# Mutating a minibinder against glutathione S-transferase

The starting design is a 67-residue minibinder that lays two helices against a mostly helical patch of a glutathione S-transferase from Alphaproteobacteria. All structures and outcomes here are computed predictions, untested by experiment.

Target: MALKLFIGNYNYSSWSLRPWLILRKMEVPFQTELVDLDVPGYKERLLEISPMGTVPVLDVNDERIPDSLAIAEFCAKMVPNLWPRDEVDRAEARRVTHLMHEGFDALRREAPMNLKRRTEGPMPQACLEDAATIVEMWDDLLSKHDGPYLFNEWSIADAFYAPVATRFESYGLPRSHRSDTYISELMSDGHFQDWEALAFAETHVLPDTDAVNA

Starting design: VRPTERDRRLLDMYLRAVESGFSEEDLRKIQEEFARHFALAHPEDVEPTPAGPMRFFRQMLAAYLAE

Backbone model:
């Protein structure tokens, strides 16, 4: 089975990081193809990759699956333990994954993933409200389970919240002690650190993204 | 110069990239980026020459490895 993941830039593409981490945790060989964001012809290139015109896209023997959650569920058919084994935990893991996939618009707008960035200035109230909602949810899950991840062992839910953890670090977002420990667990993961190193090696910049709440 | 917690995290990231078998080109790009970060964080400790930031990076890395 030949696997290729089309991704956006390592420093910026939270959507791409999610399935990339999942594929790394599966320990299967796959290729990555980087598509530079916001360059001339970028949108046309994305439409050539898939009709959805987005990244990430997983190519499986020349058949393409767009959308980070669709890719995650495809992977989970091959490796069911990417979701929690307990049925109730699995339902909750899917629920919180879907919440991140579809929501937290203020956080996404005001604190876009930017791994090279460290800022300590004030953030818009709507962003802080989204962050507080996430911290409350993380604290609840981490108190119900033994850790170190949301449902004990690493799952797709943790892949979807790894980009969120980086936003807390990049923008100095307030967190509880328990959530801070979780952020540290996500960011100390060796696969995440490989992605982060590739982001620091990357030279492409998105000036509009760098400007957000600078 | 005593590394900050951020300095230590960046040094660990570099060492992880070496262990993971990153290409010489990618490792060089990472070194250059980290040298820039260290120079901004420790402006009084970096020689004011074009080679100063990379020399400081190598000094920080060497000290870290000796711990």
């Amino acid at each position: 089975m030949a696997l290729k993941l089309f991704i956006g830039n390592y420093n910026y593409s939270s959507w791409s990081l999610r399935p990339w981490l999942i594929l790394r945790k599966m320990e299967v060989p796959f290729q990555t193809e980087l598509v530079d964001l916001d360059v001339p012809g970028y949108k046309e290139r994305l439409l050539e990759i898939s009709p959805m015109g987005t990244v990430p896209v997983l190519d499986v023997n020349d058949e393409r699956i767009p959308d980070s959650l669709a890719i995650a569920e495809f992977c989970a058919k091959m490796v069911p333990n990417l979701w929690p084994r307990d049925e109730v935990d699995r339902a909750e893991a899917r629920r919180v994954t879907h919440l991140m996939h579809e929501g937290f618009d203020a956080l996404r707008r005001e604190a876009p993933m930017n791994l090279k960035r460290r800022t300590e200035g004030p953030m818009p109230q709507a962003c802080l409200e989204d962050a507080a909602t996430i911290v409350e949810m993380w604290d609840d899950l981490l108190s119900k389970h033994d850790g170190p991840y949301l449902f004990n062992e690493w799952s797709i839910a943790d892949a979807f919240y790894a980009p969120v953890a980086t936003r807390f670090e990049s923008y100095g977002l307030p967190r509880s002690h328990r959530s801070d420990t979780y952020i540290s667990e996500l960011m100390s993961d060796g696969h995440f650190q490989d992605w982060e190193a590739l982001a620091f090696a990357e030279t492409h910049v998105l000036p509009d993204t760098d400007a957000v709440n600078a | 110069v005593r590394p900050t917690e951020r300095d230590r995290r960046l040094l660990d990231m570099y060492l992880r990239a070496v262990e993971s078998g990153f290409s010489e080109e990618d490792l060089r790009k990472i070194q250059e980026e980290f040298a820039r970060h260290f120079a901004l964080a420790h402006p009084e400790d970096v020689e004011p020459t074009p080679a100063g930031p990379m020399r400081f990076f190598r000094q920080m890395l060497a000290a870290y490895l000796a711990e």

On the binder's first helix, Arg9 and Arg16 form salt bridges with target Glu196 and Asp194. Binder Met13, loop residue Phe22 and the second helix cover a hydrophobic stretch of the target: Ala197, Leu198, Phe200 and Ala201. Throughout, residues numbered above 100 are the target's, and the rest are the binder's.

## Lysine 29 to arginine

How is this mutation expected to affect binding? It likely improves on the start. On the second helix, Lys29 touches target Ala201, while arginine also reaches Thr203, perhaps thanks to its longer, broader side chain. Met13 and Ile30 gain contacts too, and this becomes the current lead.

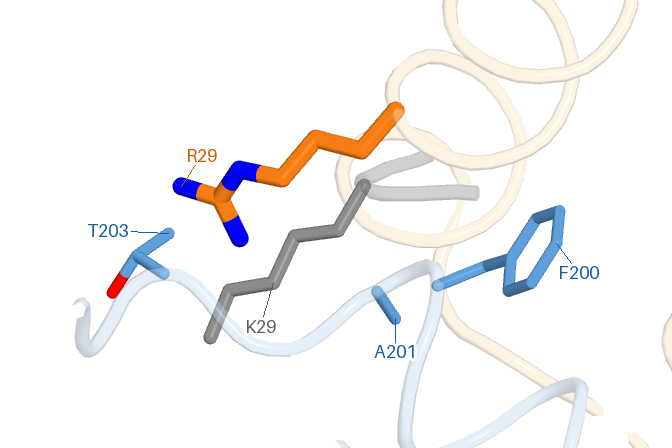
Lysine 29 (old, gray) to arginine (new, orange), with target Phe200, Ala201 and Thr203 in blue. Each close-up shows one of several predicted models, with close polar atoms joined by dashes; the text goes by what most predictions agree on, which may be fewer bonds.

## Arginine 29 to tyrosine, isoleucine 30 to histidine

Is this pair beneficial? No, it is predicted to be very detrimental. In the current lead, these residues cover target Ala197, Phe200, Ala201 and Thr203; the variant has no reliable placement. Polar histidine may suit that surface poorly, but this step cannot separate the mutations.

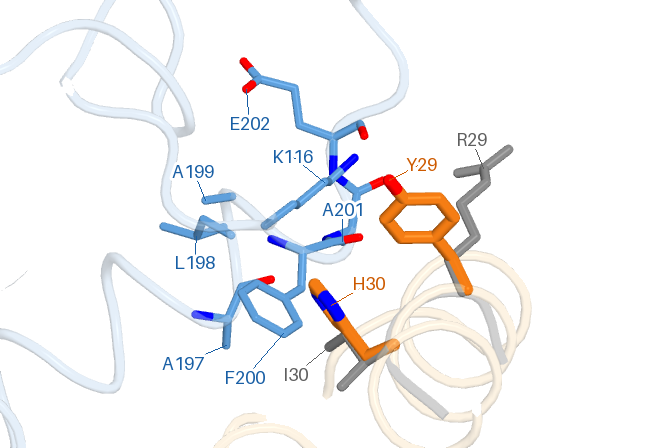
Arginine 29 to tyrosine and isoleucine 30 to histidine, overlaid on the earlier pose near target Ala197, Phe200 and Ala201.

## Arginine 9 to methionine, phenylalanine 22 to arginine

Do these mutations improve or worsen binding? They greatly worsen predicted binding, leaving the pose uncertain. Methionine cannot reproduce Arg9's salt bridge to target Glu196, and Arg22 puts a charge where phenylalanine covered Ala197 and Leu198. Either could be responsible.

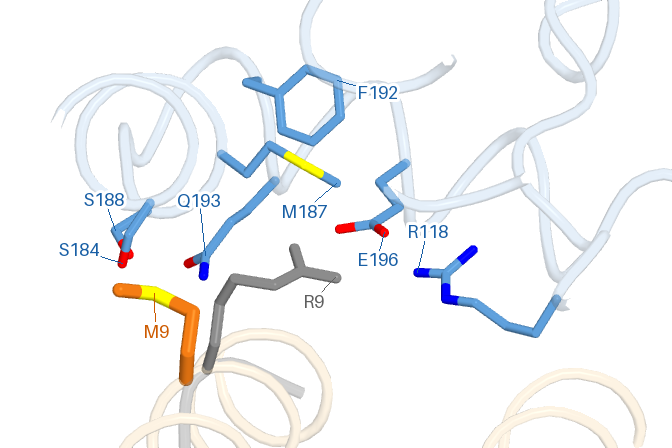
Arginine 9 to methionine, overlaid on the earlier pose near target Met187, Gln193 and Glu196.

## Leucine 10 to asparagine, glutamate 33 to tryptophan

Does this combination compromise binding? Yes, severely, according to the prediction. Leu10, on the first helix, only grazes target Glu196, while Glu33, on the second, rests against Lys116 and Phe200. No dependable pose emerges to show whether added polarity or added bulk is at fault.

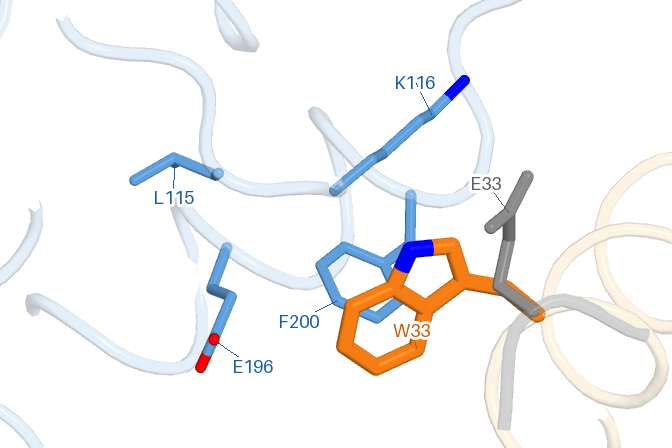
Glutamate 33 to tryptophan, overlaid on the earlier pose near target Lys116 and Phe200.

## Isoleucine 30 to valine

Should the Val30 variant bind worse than the current lead? Yes, it is expected to. Isoleucine spans target Ala197, Phe200 and Ala201, whereas valine, one carbon smaller, reaches only Ala201. The binder shifts and, despite new contacts elsewhere, Arg9 loses its hydrogen bond to the Met187 backbone. Reach seems to matter at position 30.

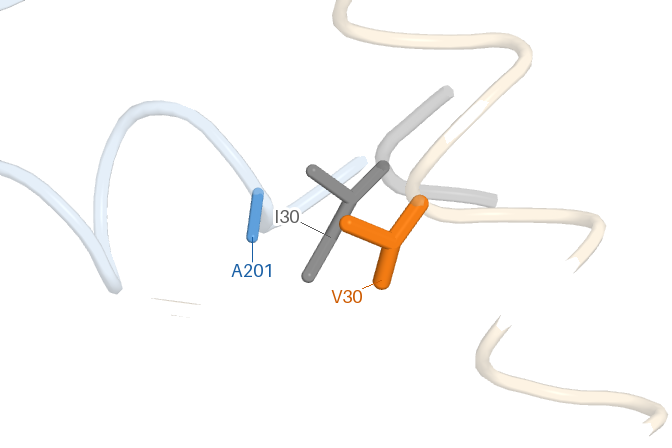
Isoleucine 30 to valine beside target Ala201, with the old binder overlaid on the new pose.

## Histidine 37 to leucine

With leucine swapped in, does the binder hold on any differently? Yes, its modelled hold is far weaker. His37, on the second helix, leans against target Arg118 in the current lead, and the variant cannot be placed with confidence. That contact alone does not explain so large a drop.

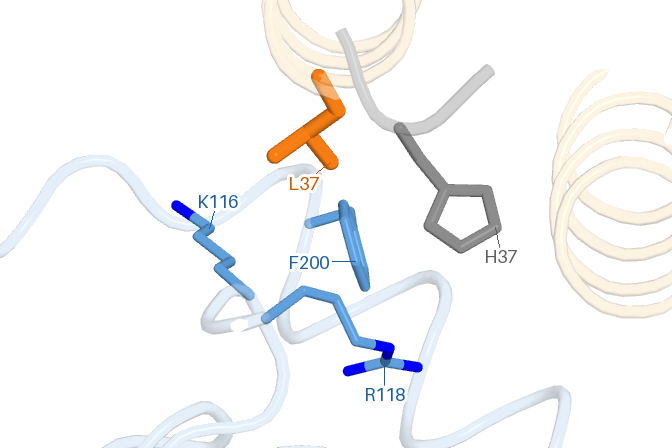
Histidine 37 to leucine, with target Lys116, Arg118 and Phe200.

## Phenylalanine 22 to leucine

What should we expect from Leu22? Binding is predicted to be badly impaired, with no settled pose. Phenylalanine extends from the loop onto target Ala197 and Leu198. Leucine is also hydrophobic, so the ring's size or flat shape probably matters.

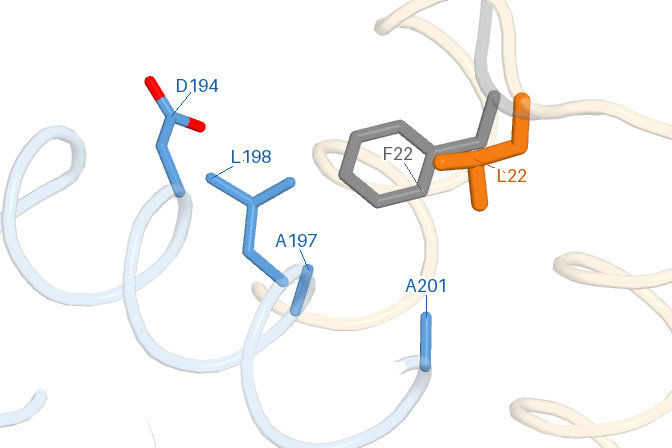
Phenylalanine 22 to leucine, overlaid on the earlier pose near target Ala197 and Leu198.

## Isoleucine 30 to leucine, glutamate 33 to valine

Can this pair be considered helpful? No, it is computed to be detrimental. Leu30 keeps isoleucine's contacts with target Ala197, Phe200 and Ala201, but Val33 loses Lys116 and only brushes Phe200. Arg9 and Met13 also lose some packing. Valine may be too short, though neither mutation is tested alone.

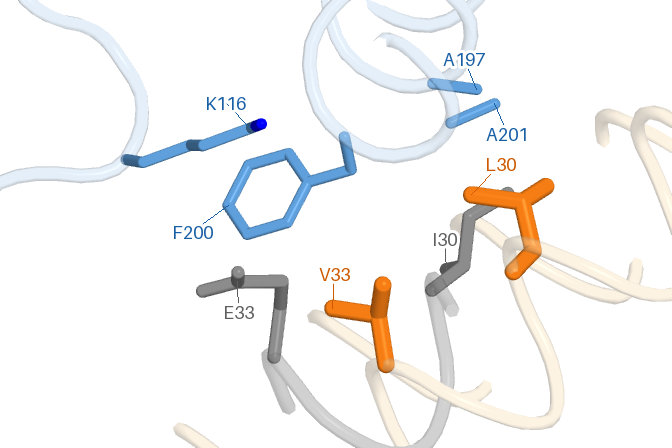
Isoleucine 30 to leucine and glutamate 33 to valine, with target Lys116, Ala197, Phe200 and Ala201.

## Phenylalanine 22 to leucine, proline 43 to glycine

Is binding better or worse with these loop mutations? Far worse, in the prediction, and the placement is unclear. Pro43 has no lasting target contact. Removing the ring over Ala197 and Leu198 is already damaging alone, and flexible glycine offers no rescue.

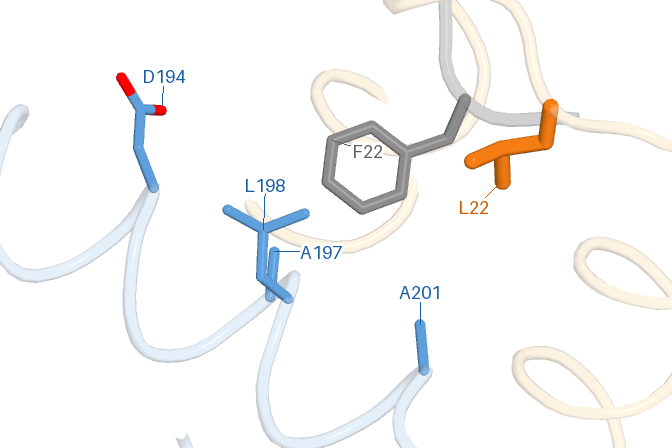
Phenylalanine 22 to leucine, with target Asp194, Ala197, Leu198 and Ala201.

## Aspartate 12 to asparagine, aspartate 26 to alanine

Does replacing these aspartates compromise binding? No, it is a predicted improvement. On the first helix, Asp12 hardly meets target Gln193, but asparagine hydrogen-bonds to it. On the second, Ala26 largely gives up aspartate's contact with Ala201, which Phe22 now reaches. The new bond may help, as may shedding negative charge near an acidic target helix. Both mutations join the current lead, their separate effects unknown.

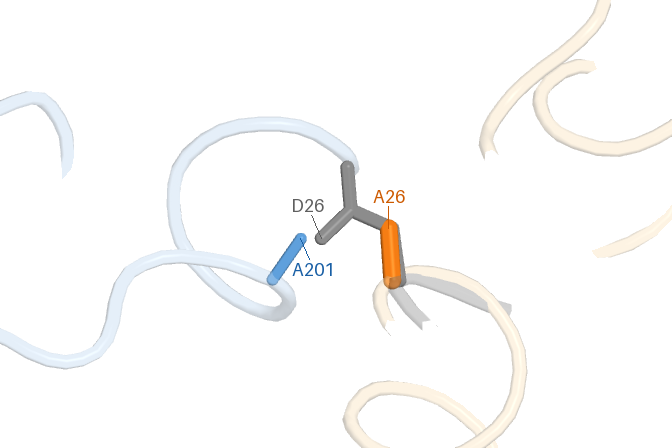
Aspartate 26 to alanine, with target Ala201.

## Glutamate 33 to tyrosine

Should Tyr33 weaken binding? No, predicted binding is about the same. Tyrosine lies against target Lys116 and Phe200 as glutamate does, suggesting the charge is dispensable. However, Arg36 and His37 lose hydrogen bonds to the Lys116 backbone, and Arg29 loses packing against Ala201. The current lead keeps glutamate.

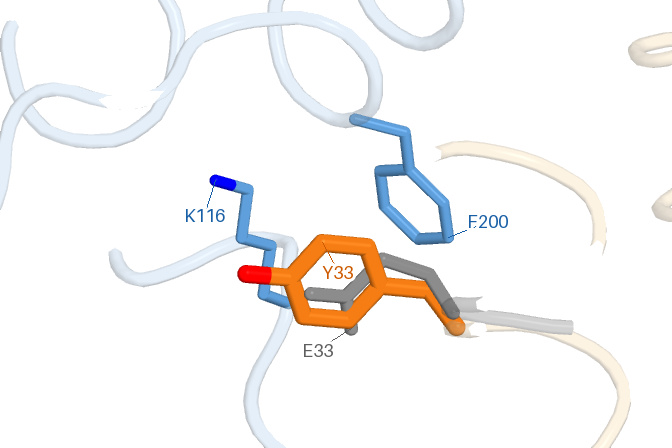
Glutamate 33 to tyrosine, with target Lys116 and Phe200.

## Arginine 9 to threonine, histidine 37 to methionine

Do these swaps alter the binder's grip? Yes, the computed grip is much poorer, with no trustworthy pose. Short, neutral threonine cannot replace Arg9's salt bridge to target Glu196, and methionine lacks the polar ring of His37, which sits against Lys116, Arg118 and Phe200. The blame cannot be divided.

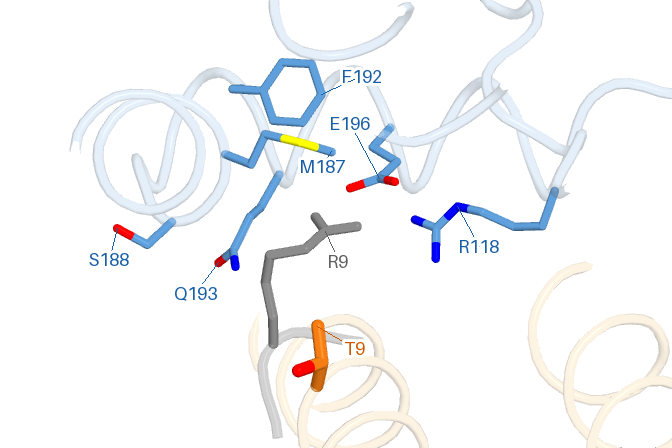
Arginine 9 to threonine, with target Met187, Ser188, Gln193 and Glu196.

## Arginine 29 to tryptophan

How is Trp29 expected to compare with the current lead? Its binding is likely much impaired. Arginine hydrogen-bonds to the backbone of target Ala201 and touches Thr203. The variant finds no convincing pose, perhaps because the rigid double ring is too bulky here.

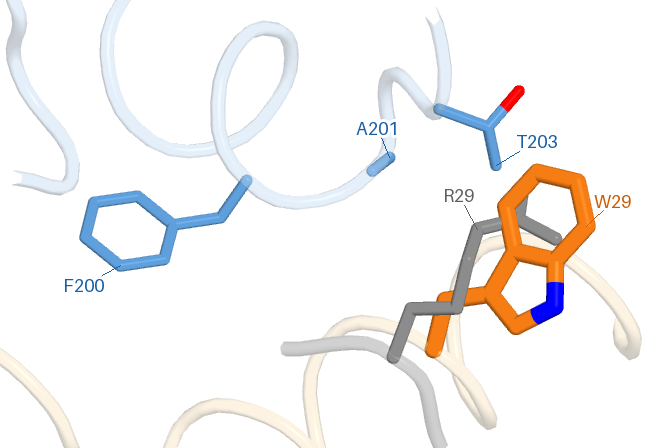
Arginine 29 to tryptophan, with target Phe200, Ala201 and Thr203.

## Arginine 29 to tyrosine

Is Tyr29 beneficial on its own? No, it is predicted to be highly detrimental. Arginine's fit against target Ala201 and Thr203 gives way to an uncertain placement, again suggesting trouble with large rings. Tyrosine could thus account for the earlier result with His30.

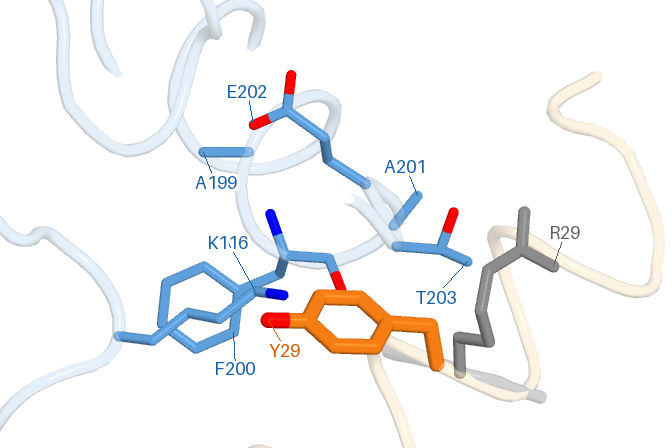
Arginine 29 to tyrosine, overlaid on the earlier pose near target Ala201 and Thr203.

## Histidine 37 to leucine, with Asn12 and Ala26 in place

Does Leu37 improve or worsen binding in this setting? It improves predicted binding and joins the current lead. Leucine gives up histidine's contacts with target Lys116, including the backbone hydrogen bond, but stays against Arg118 and Phe200. The same mutation fared far worse before positions 12 and 26 changed, so any benefit of hydrophobic packing here apparently depends on context. The contacts do not show why.

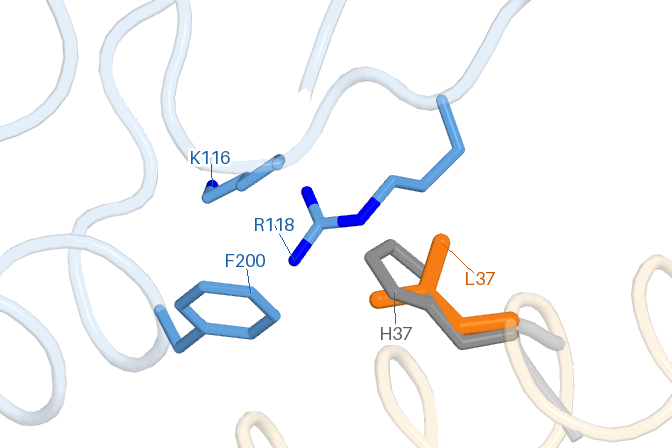
Histidine 37 to leucine, with target Lys116, Arg118 and Phe200.

## Phenylalanine 34 to isoleucine

Does Ile34 compromise binding? No, modelled binding improves, and the mutation is carried forward. Both side chains meet target Phe200 from the second helix. Leu10 now reaches that ring too, although Phe22 loses Ala201. The smaller isoleucine may let both helices close around Phe200.

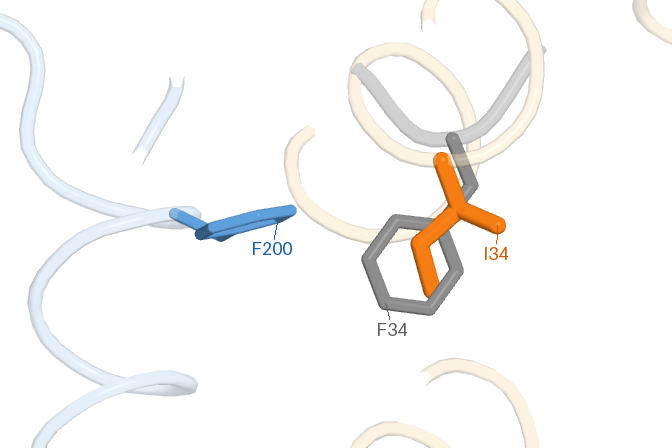
Phenylalanine 34 to isoleucine, with target Phe200.

## Asparagine 12 to glutamine, methionine 13 to valine

Should this variant bind less well? No, it is expected to bind about equally. Glutamine, also an amide, preserves the hydrogen bond to target Gln193. Valine loses methionine's reach to Phe200 but retains Gln193, Glu196 and Ala197. The current lead is unchanged.

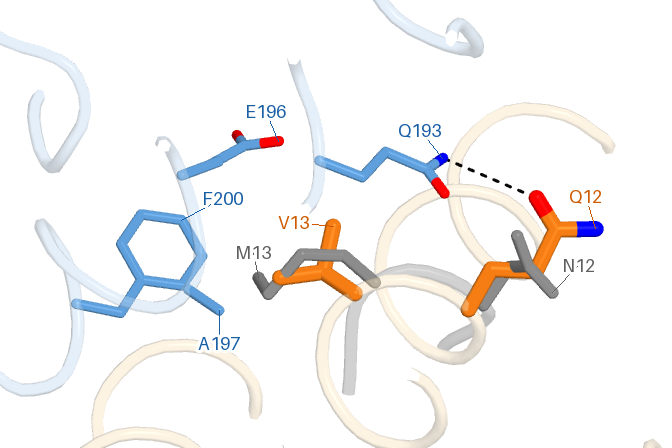
Asparagine 12 to glutamine and methionine 13 to valine, with target Gln193, Glu196, Ala197 and Phe200.

## Arginine 29 to histidine

Does His29 change the binder's hold? Not really; the predicted hold is much as before. Histidine keeps the hydrogen bond to target Ala201's backbone and the packing against Ala201 and Thr203. A small polar ring apparently fits where larger rings do not. Arginine stays.

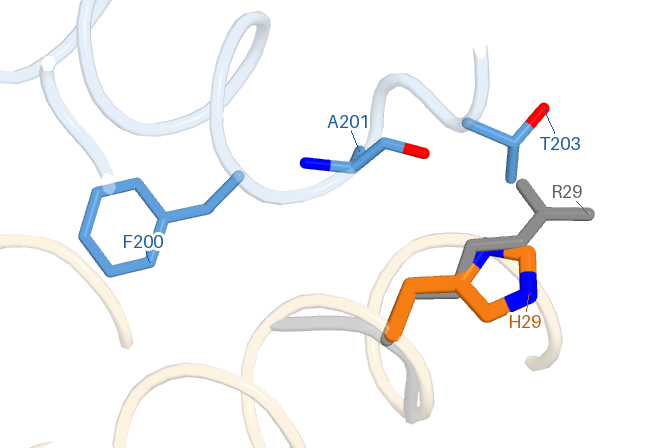
Arginine 29 to histidine, with target Phe200, Ala201 and Thr203.

## What this target wants from a binder

The best design carries Asn12, Ala26, Arg29, Ile34 and Leu37. It is predicted to bind far better than the start, with a confidently modelled interface.

Final design: VRPTERDRRLLNMYLRAVESGFSEEALRRIQEEIARLFALAHPEDVEPTPAGPMRFFRQMLAAYLAE

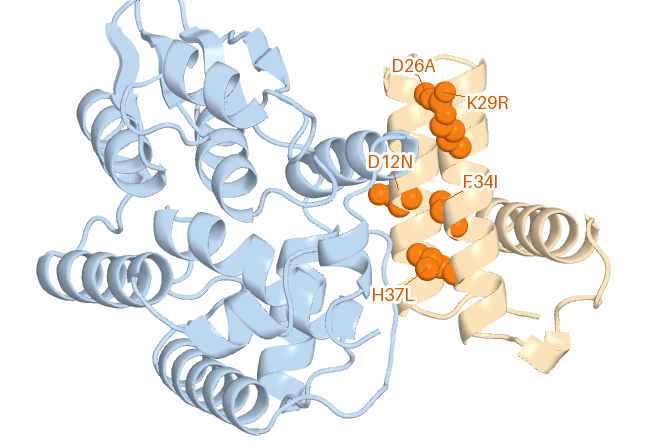
The final complex, with the target pale blue, the binder pale orange and side chains that differ from the start as orange spheres.

The predictions favor hydrophobic side chains around target Phe200, supplied by Leu10, Met13, Ile30, Ile34 and Leu37, with Phe22 covering Ala197 and Leu198. Leu37 helps only in the background containing Asn12 and Ala26.

Around that core, they favor polar partners: Arg9 and Arg16 for target Glu196 and Asp194, Arg6 for Glu169 and Asp180, an amide at position 12 for Gln193, and arginine or histidine at 29 for the Ala201 backbone. Position 33 accepts glutamate or tyrosine, both long enough to span Lys116 and Phe200.

The predictions argue against tyrosine or tryptophan at 29, leucine at 22 and valine at 30. Replacing Arg9 also looks risky, though it is only tested alongside other mutations.